The target is a phage tail protein from Butyricicoccus, possibly just one domain of it. The site is a surface of strands and loops, including the start of the chain, with a short stretch of helix. The binder is a helical miniprotein of 66 residues.

Target sequence: MEKSPQLIINGIQLPFVSNDRYRGYEDELGIVETMADGSSVFEIQGMVWRVNYSCDKLPDDTLRALLPLLRRKQELSVAFVPEGETTMWSAVMFCDSLPTRPSVAFAKAGAPVWHNLAFTLREVYAHD

Starting binder: SSERVKELAREFGVSRSTADRYFWAILGALIERARKANGGKKPVKLDFDKLWKEAERKLEEFLKSQ

Folding the sequences together gives this model.
């Protein structure tokens, strides 16, 4: 498990992170409808995969490739490890949060290293 | 990086980061192909070990062609 990647977005591997920084889970996509008599009905539209991810450190080349993809509301090819699974699944997802703005640290002669990237992904289309 | 990607980097005289980038691009393409073979929009459980080994083979083929 720790040897396998955890999250890949459009062919970009993200750093493997601890349990408290990664969650790949299935969620119900539903709406609440208010009826003419004032009552409410909860209607399930389907199931979607969601991924919550945060990391402490990110290489500069990875951030430069990844951040524009996350900031554009576009379909992404995502491979992730769902809760209760031991292998990766692939799904079409989009970034449904505003990614955090990572902070930078510079070594005197080194490339920048970025800290504290966090974002969430949701499956574009509900599945049965 | 996997040990195989590191071996290939040494063998063909490329940096580990370069070989790693090529590997992940290849693996990403194989993952997308596997999903598209199943309609393209449905989630797909991957035979990840198989895809990983295929990406290693394709990386070697690519590096040989350089």
């Amino acid at each position: 498990m720790e040897k396998s990647p955890q999250l890949i977005i459009n062919g970009i591997q993200l750093p493997f992170v601890s349990n408290d920084r990664y969650r790949g889970y299935e969620d119900e996509l539903g709406i609440v409808e208010t009826m003419a008599d004032g009552s409410s009905v909860f209607e399930i539209q389907g199931m979607v995969w969601r991924v919550n991810y945060s990391c402490d450190k990110l290489p500069d080349d990875t951030l430069r490739a990844l951040l524009p993809l996350l900031r554009r509301k576009q379909e992404l090819s995502v491979a992730f490890v769902p809760e209760g699974e031991t292998t990766m699944w692939s799904a079409v997802m989009f970034c449904d949060s505003l990614p955090t703005r990572p902070s930078v640290a510079f070594a005197k002669a080194g490339a920048p290293v970025w800290h504290n990237l966090a974002f969430t992904l949701r499956e574009v289309y509900a599945h049965d | 990086s996997s040990e195989r990607v590191k071996e290939l980097a040494r063998e063909f005289g490329v940096s580990r980061s370069t070989a790693d980038r090529y590997f992940w691009a290849i693996l990403g393409a194989l993952i997308e192909r596997a999903r598209k073979a199943n309609g393209g929009k449905k989630p797909v459980k991957l035979d990840f070990d198989k895809l990983w080994k295929e990406a290693e083979r394709k990386l070697e083929e690519f590096l040989k062609s350089q």

All the structures here are models, so every effect on binding is a prediction and not a measurement.

At the outset, the binder's second helix places Trp24, Ile31 and Arg35 against the target, and its third contributes Phe48 and Trp52. The loop between them runs along target residues Thr87 to Ala91, pairing backbone to backbone with Met88 and Ser90. Each variant is compared with its parent, the best design up to that point.

K41E/K45P is expected to be a weaker binder than the starting design. In the binder's loop, Glu41 still rests against target Tyr125, while Pro45 keeps target Trp89 but loses Thr87. Proline may sit poorly between two residues that pair with the target's backbone, though the charge reversal at 41 could also contribute.

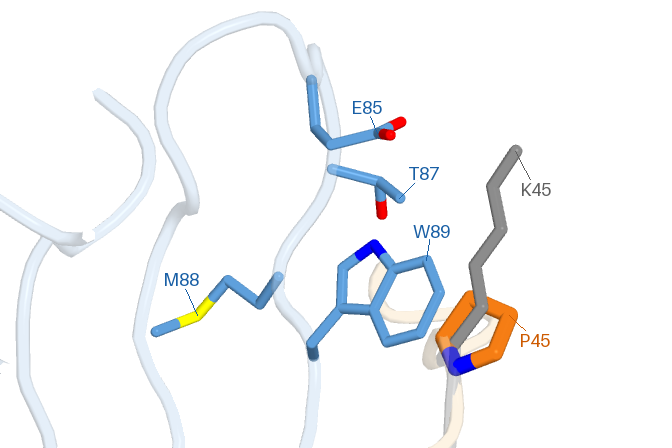
K45P beside target Thr87 and Trp89, with the old side chain in gray, the new one in orange and target residues in blue. In every panel, a dashed line is a polar contact in that particular model; the text goes by what most predictions agree on, which may be fewer bonds.

E32M/P43A/F48H also ranks worse. The binder's Phe48 lies against target Pro5, Ile8 and Met88, whereas the more polar histidine only grazes Thr87. Ala43 keeps just Ala91 of proline's target neighbors, and Met32, like the glutamate, hardly reaches target Ser77. Losing the hydrophobic contact at 48 is a plausible cause, but it is not tested alone.

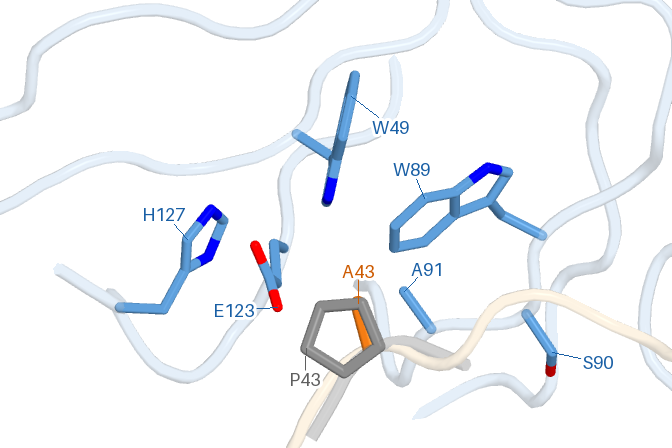
P43A near target Trp49, Trp89, Ala91, Glu123 and His127.

A25N/K45T is predicted to diminish binding sharply, and the model cannot place the binder with confidence. In the parent, Ala25 of the second helix just brushes target Gly11, and Lys45 lies along target Thr87 and Trp89. Asparagine may be too large for the first spot, or threonine too short for the second.

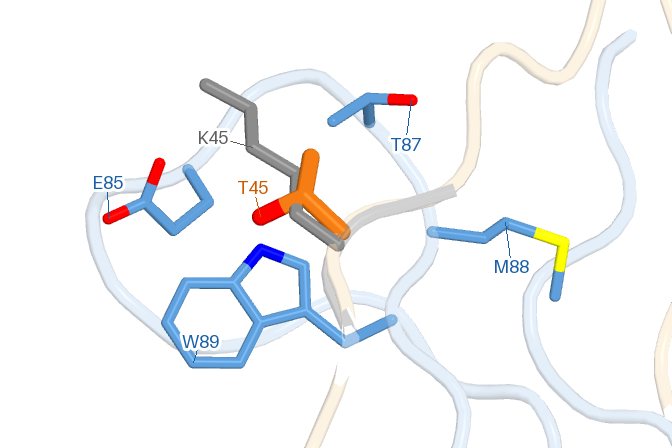
K45T with target Glu85, Thr87, Met88 and Trp89.

With V44Y/K45V, the design is much less likely to bind, by the model. No reliable complex emerges. The binder's Val44 normally makes a backbone hydrogen bond to target Ser90, so both changes fall in the paired segment. As with threonine, a short, branched residue at 45 accompanies a large loss, again alongside another change.

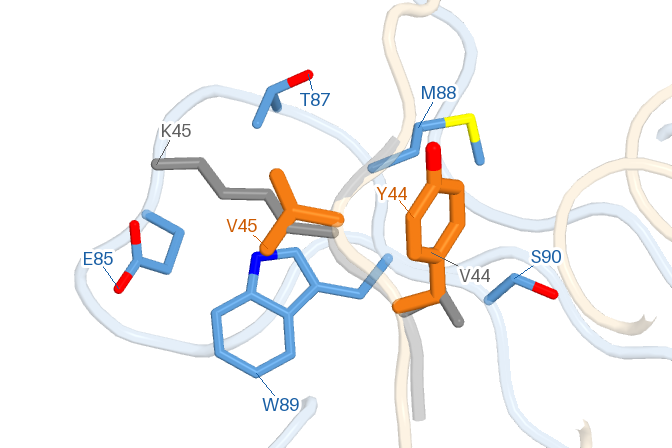
V44Y/K45V beside target Thr87, Trp89 and Ser90.

W24Y/P43A is computed to be favorable and becomes the parent. Tyr24, in the binder's second helix, keeps tryptophan's contacts with target Pro5, Ile8 and Gln13 and adds a hydrogen bond to Gln13. Ala43 again touches only target Ala91, and binder Phe48 slips off target Ile8. Tyrosine's mix of ring and hydroxyl may suit this partly polar patch, and proline's broad contact at 43 appears dispensable.

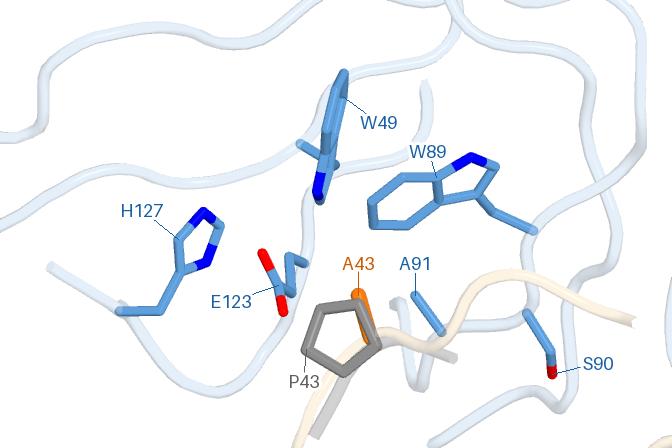
P43A with target Trp49, Trp89, Ala91 and Glu123.

V44P/L46V ranks far worse, with no dependable binding arrangement. Proline lacks the amide hydrogen that position 44 could offer target Ser90. Valine is shorter than the binder's Leu46, which nestles against target Met88, Trp89 and Ser90. Either change could loosen the loop's pairing.

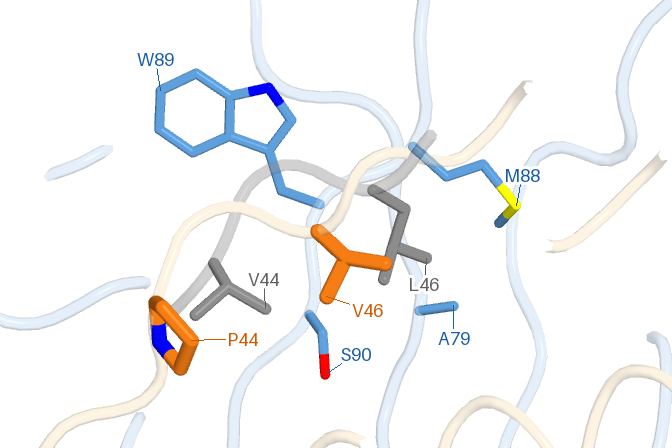
V44P/L46V next to target Met88, Trp89 and Ser90.

A43P/L46I is expected to be a much weaker binder. Yet Pro43 regains target Trp49, Trp89, Glu123 and His127, and Ile46 keeps leucine's neighbors and its backbone bond to target Met88. The contacts do not explain the drop. Since the starting design accommodates Pro43, suspicion falls on isoleucine's branching close to the backbone.

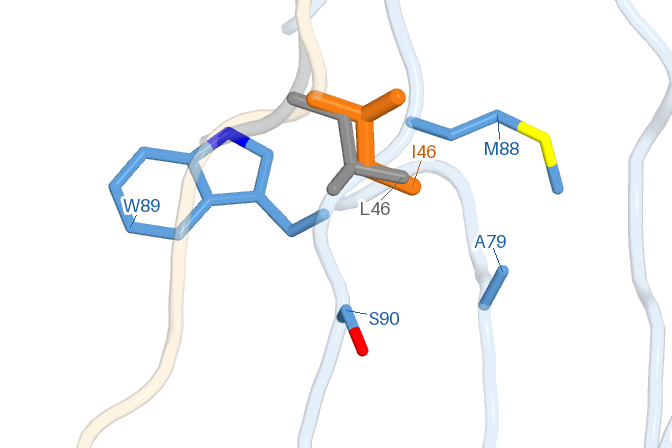
L46I among target Ala79, Met88, Trp89 and Ser90.

S17R/V44I is predicted to boost binding, and both changes are carried forward. Ser17, in the binder's second helix, has no lasting contact, but arginine reaches target Pro59, forms a salt bridge with Asp61 and hydrogen-bonds to Thr62. Ile44 keeps the backbone bond to target Ser90, while binder Ile31 eases off target Ala79. The new charged contact is the likelier source of the gain, although the changes are not separated.

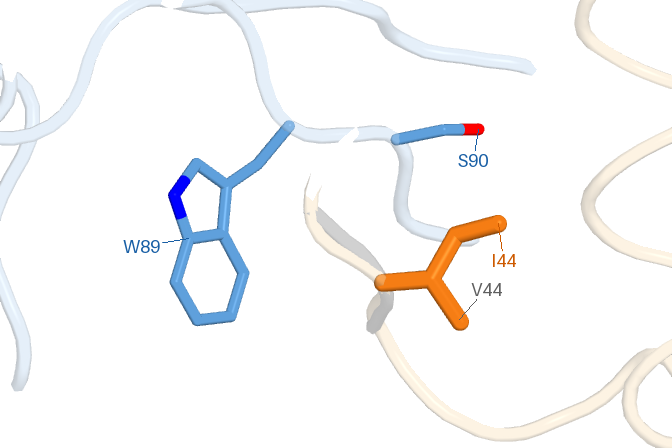
V44I alongside target Trp89 and Ser90.

The model finds K41R/F48Y less likely to bind than this parent. Arg41 meets target Tyr125 just as lysine does, and Tyr48 adds target Ser4 to Pro5 and Met88. However, the binder's Trp52, a turn further along the third helix, loses target Pro5. The added hydroxyl may shift how that helix sits.

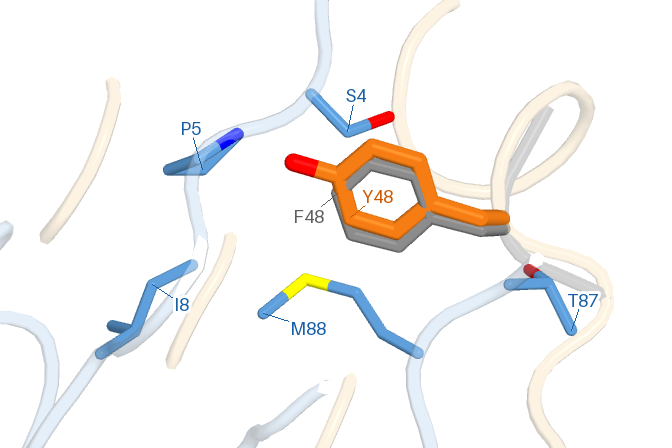
F48Y near target Ser4, Pro5 and Met88.

K42L/I44Y is computed to be unfavorable. Leu42 only skims the target, much like the lysine, and Tyr44 keeps the backbone bond to target Ser90 while leaning against that residue. Binder Ala43 gains a backbone hydrogen bond to target Glu123, but binder Arg35 loses Ala91 and a hydrogen bond to Ser90. Binder Glu3 also comes near the like-charged target Glu2. The bulkier loop may be displacing the arginine.

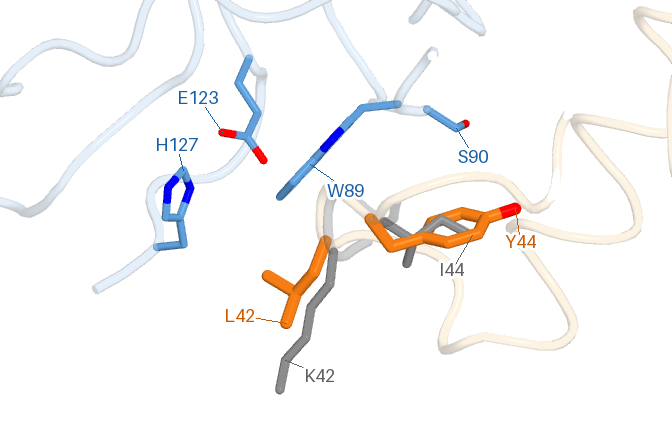
K42L/I44Y with target Ser90, Glu123 and His127.

I44Q/L46Y/W52Y is predicted to diminish binding greatly, leaving the binder's position uncertain. It alters both residues that pair with target Ser90 and Met88, as well as the tryptophan against target Pro5. Tyrosine may be too large for leucine's place, but the three effects cannot be told apart.

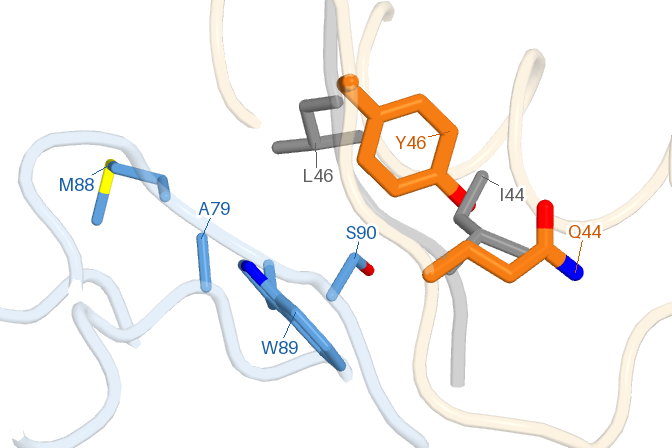
I44Q/L46Y beside target Met88, Trp89 and Ser90.

I31V/R35A ranks far below the parent, and no convincing complex forms in the model. The binder's Ile31 makes only glancing contact, but Arg35 hydrogen-bonds to target Ser90 and stretches across Ala91 and Val92. Alanine can do neither, making it the likelier cause, though valine could also weaken the binder's own core.

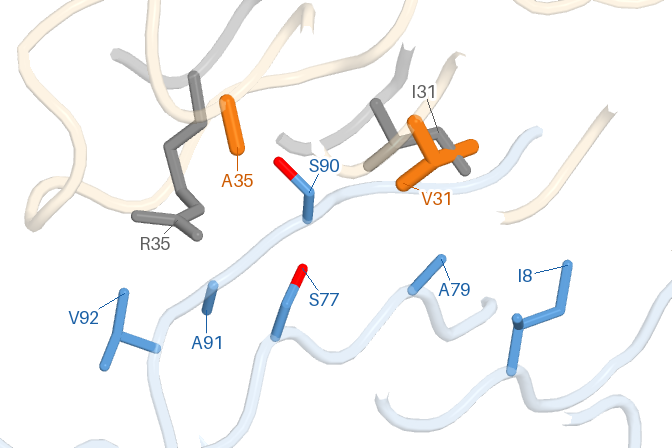
I31V/R35A facing target Ile8, Ala79, Ser90, Ala91 and Val92.

A25G/A43K is much less likely to bind, by the model, which again settles on no clear placement. Glycine tends to destabilize a helix like the one carrying position 25. Lysine at 43 must fit beside target Ala91, where only the compact alanine and proline have been seen to sit. Either could account for the loss.

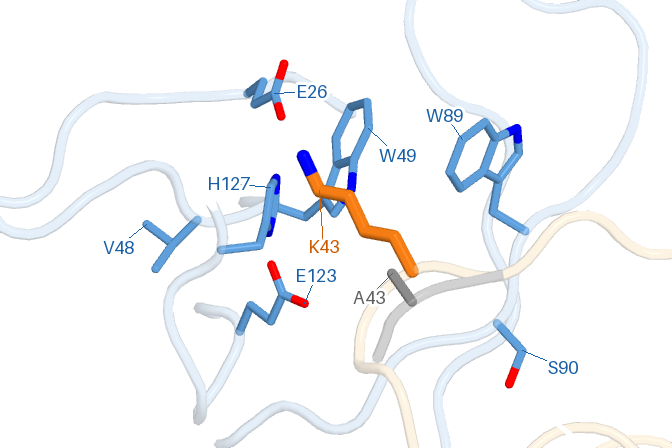
A43K, with the variant laid onto the earlier design's pose, near target Trp49, Trp89 and Glu123.

R17K/R35D is expected to be a weaker binder. Lys17 preserves the salt bridge to target Asp61 but gives up Pro59 and Thr62. Asp35 still hydrogen-bonds to target Ser90 but no longer lies across Ser90, Ala91 and Val92, and binder Ala43 loses Ala91 too. Both arginines seem to offer more than a single polar link, through their reach and broad ends.

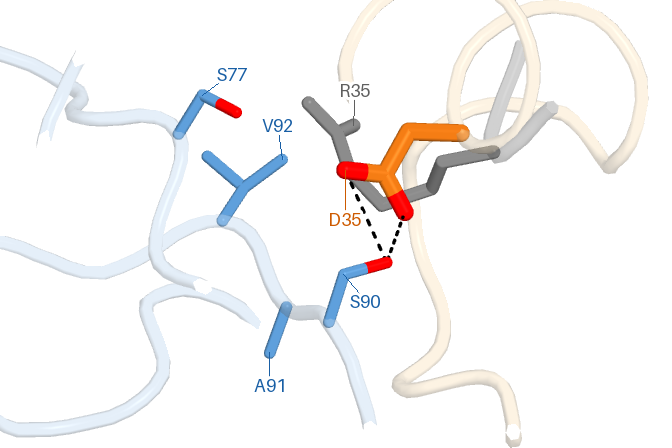
R35D with target Ser90, Ala91 and Val92.

K41R/F48Y/E56F ranks better and becomes the parent. Arg41 again meets target Tyr125, and Tyr48 covers target Ser4, Pro5 and Met88. Binder Leu46 regains a backbone hydrogen bond to target Thr87, Trp52 moves from target Pro5 to Glu2, and Tyr24 loses its hydrogen bond to target Gln13.

K41R/F48Y alone ranked worse against the same parent, so E56F makes the difference in this setting. Neither glutamate nor phenylalanine at 56 holds a steady contact with the target, so the effect is probably indirect, perhaps through the seating of the binder's third helix.

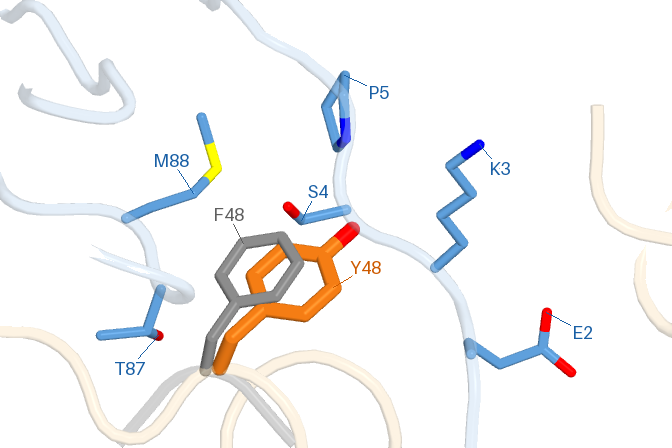
F48Y with target Glu2, Ser4, Pro5 and Met88.

R17Y/L46S/W52N is computed to be strongly unfavorable. Tyr17 touches and hydrogen-bonds to target Asp61 but cannot form the salt bridge. Ser46 keeps the backbone pairing with target Met88 and adds a hydrogen bond there, yet loses leucine's nonpolar contacts and the bond to target Thr87. Asn52 lets go of target Glu2. With these losses, backbone pairing apparently is not enough.

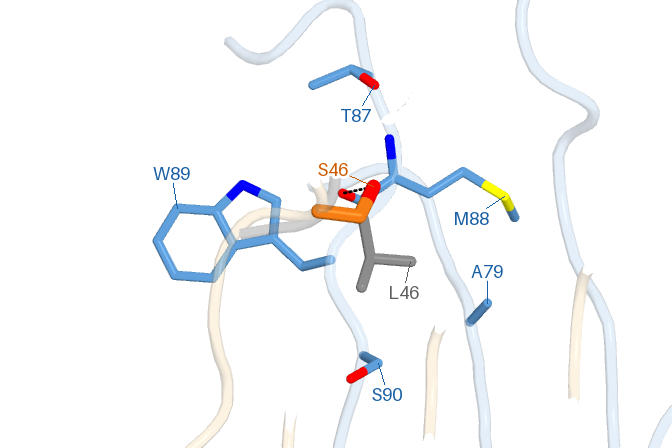
L46S among target Thr87, Met88, Trp89 and Ser90.

S2K/L46S is likewise expected to be a far weaker binder, this time without a trustworthy placement. The binder's Ser2 hydrogen-bonds to target Glu2 in the parent, and lysine ought to be compatible with that acidic partner. This points to the loss of Leu46, shared with the previous variant, as the more probable cause.

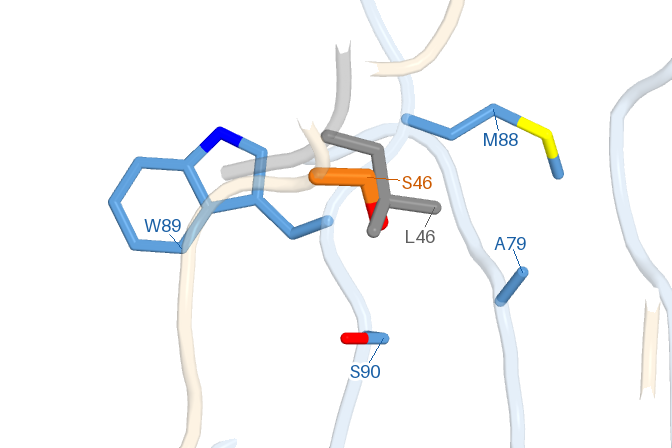
L46S near target Ala79, Met88, Trp89 and Ser90.

R21W/K45L ranks about level with the parent and is not kept. In the binder's second helix, Arg21 scarcely reaches target Asp61, whereas tryptophan covers Asp61, Thr62 and Ala65. Leu45 retains target Thr87 and Trp89, suggesting that this position needs reach more than charge. Binder Ala43 picks up target Trp89, while Leu46 loses its bond to Thr87. The added surface brings no net predicted gain.

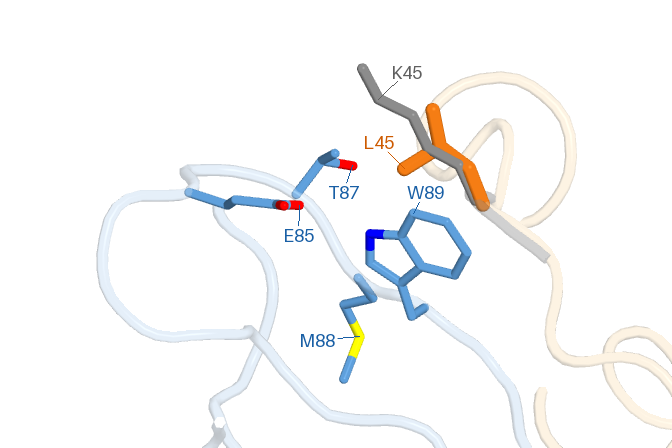
K45L beside target Thr87 and Trp89.

The best design overall carries S17R/W24Y/K41R/P43A/V44I/F48Y/E56F. It ranks far better than the start, and its interface is modeled with confidence.

Final binder: SSERVKELAREFGVSRRTADRYFYAILGALIERARKANGGRKAIKLDYDKLWKEAFRKLEEFLKSQ

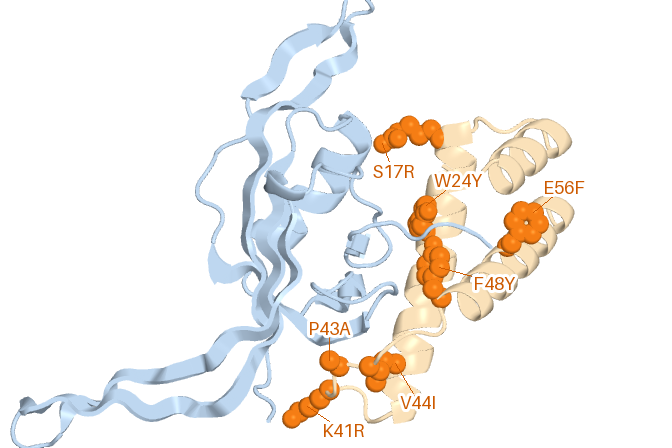
The final complex, with the target in pale blue, the binder in pale orange and side chains that differ from the start as orange spheres.

For this target, the predictions favor a binder loop that pairs its backbone with target Met88 and Ser90 through positions 44 and 46. Leucine is preferred at 46, since every variant replacing it, even with isoleucine, ranks far worse. The rest of that stretch suits a compact residue at 43, valine or isoleucine at 44, and lysine or leucine at 45 to lie along target Thr87 and Trp89.

From the helices, the predictions favor arginine at binder position 17 for target Asp61 and Thr62, and arginine at 35 across target Ser90 to Val92. Aromatic residues at 24, 48 and 52 cover the region from target Glu2 to Gln13, with the Arg41 and Tyr48 pair favored only when Phe56 accompanies it.

The changes to avoid, by these predictions, are proline at 44 or 45, short branched residues at 45, tyrosine at 44, lysine at 43, histidine at 48, shortening either key arginine, and replacing Ala25. Each was tried only in combination, so these are cautions about single positions, not firm rules.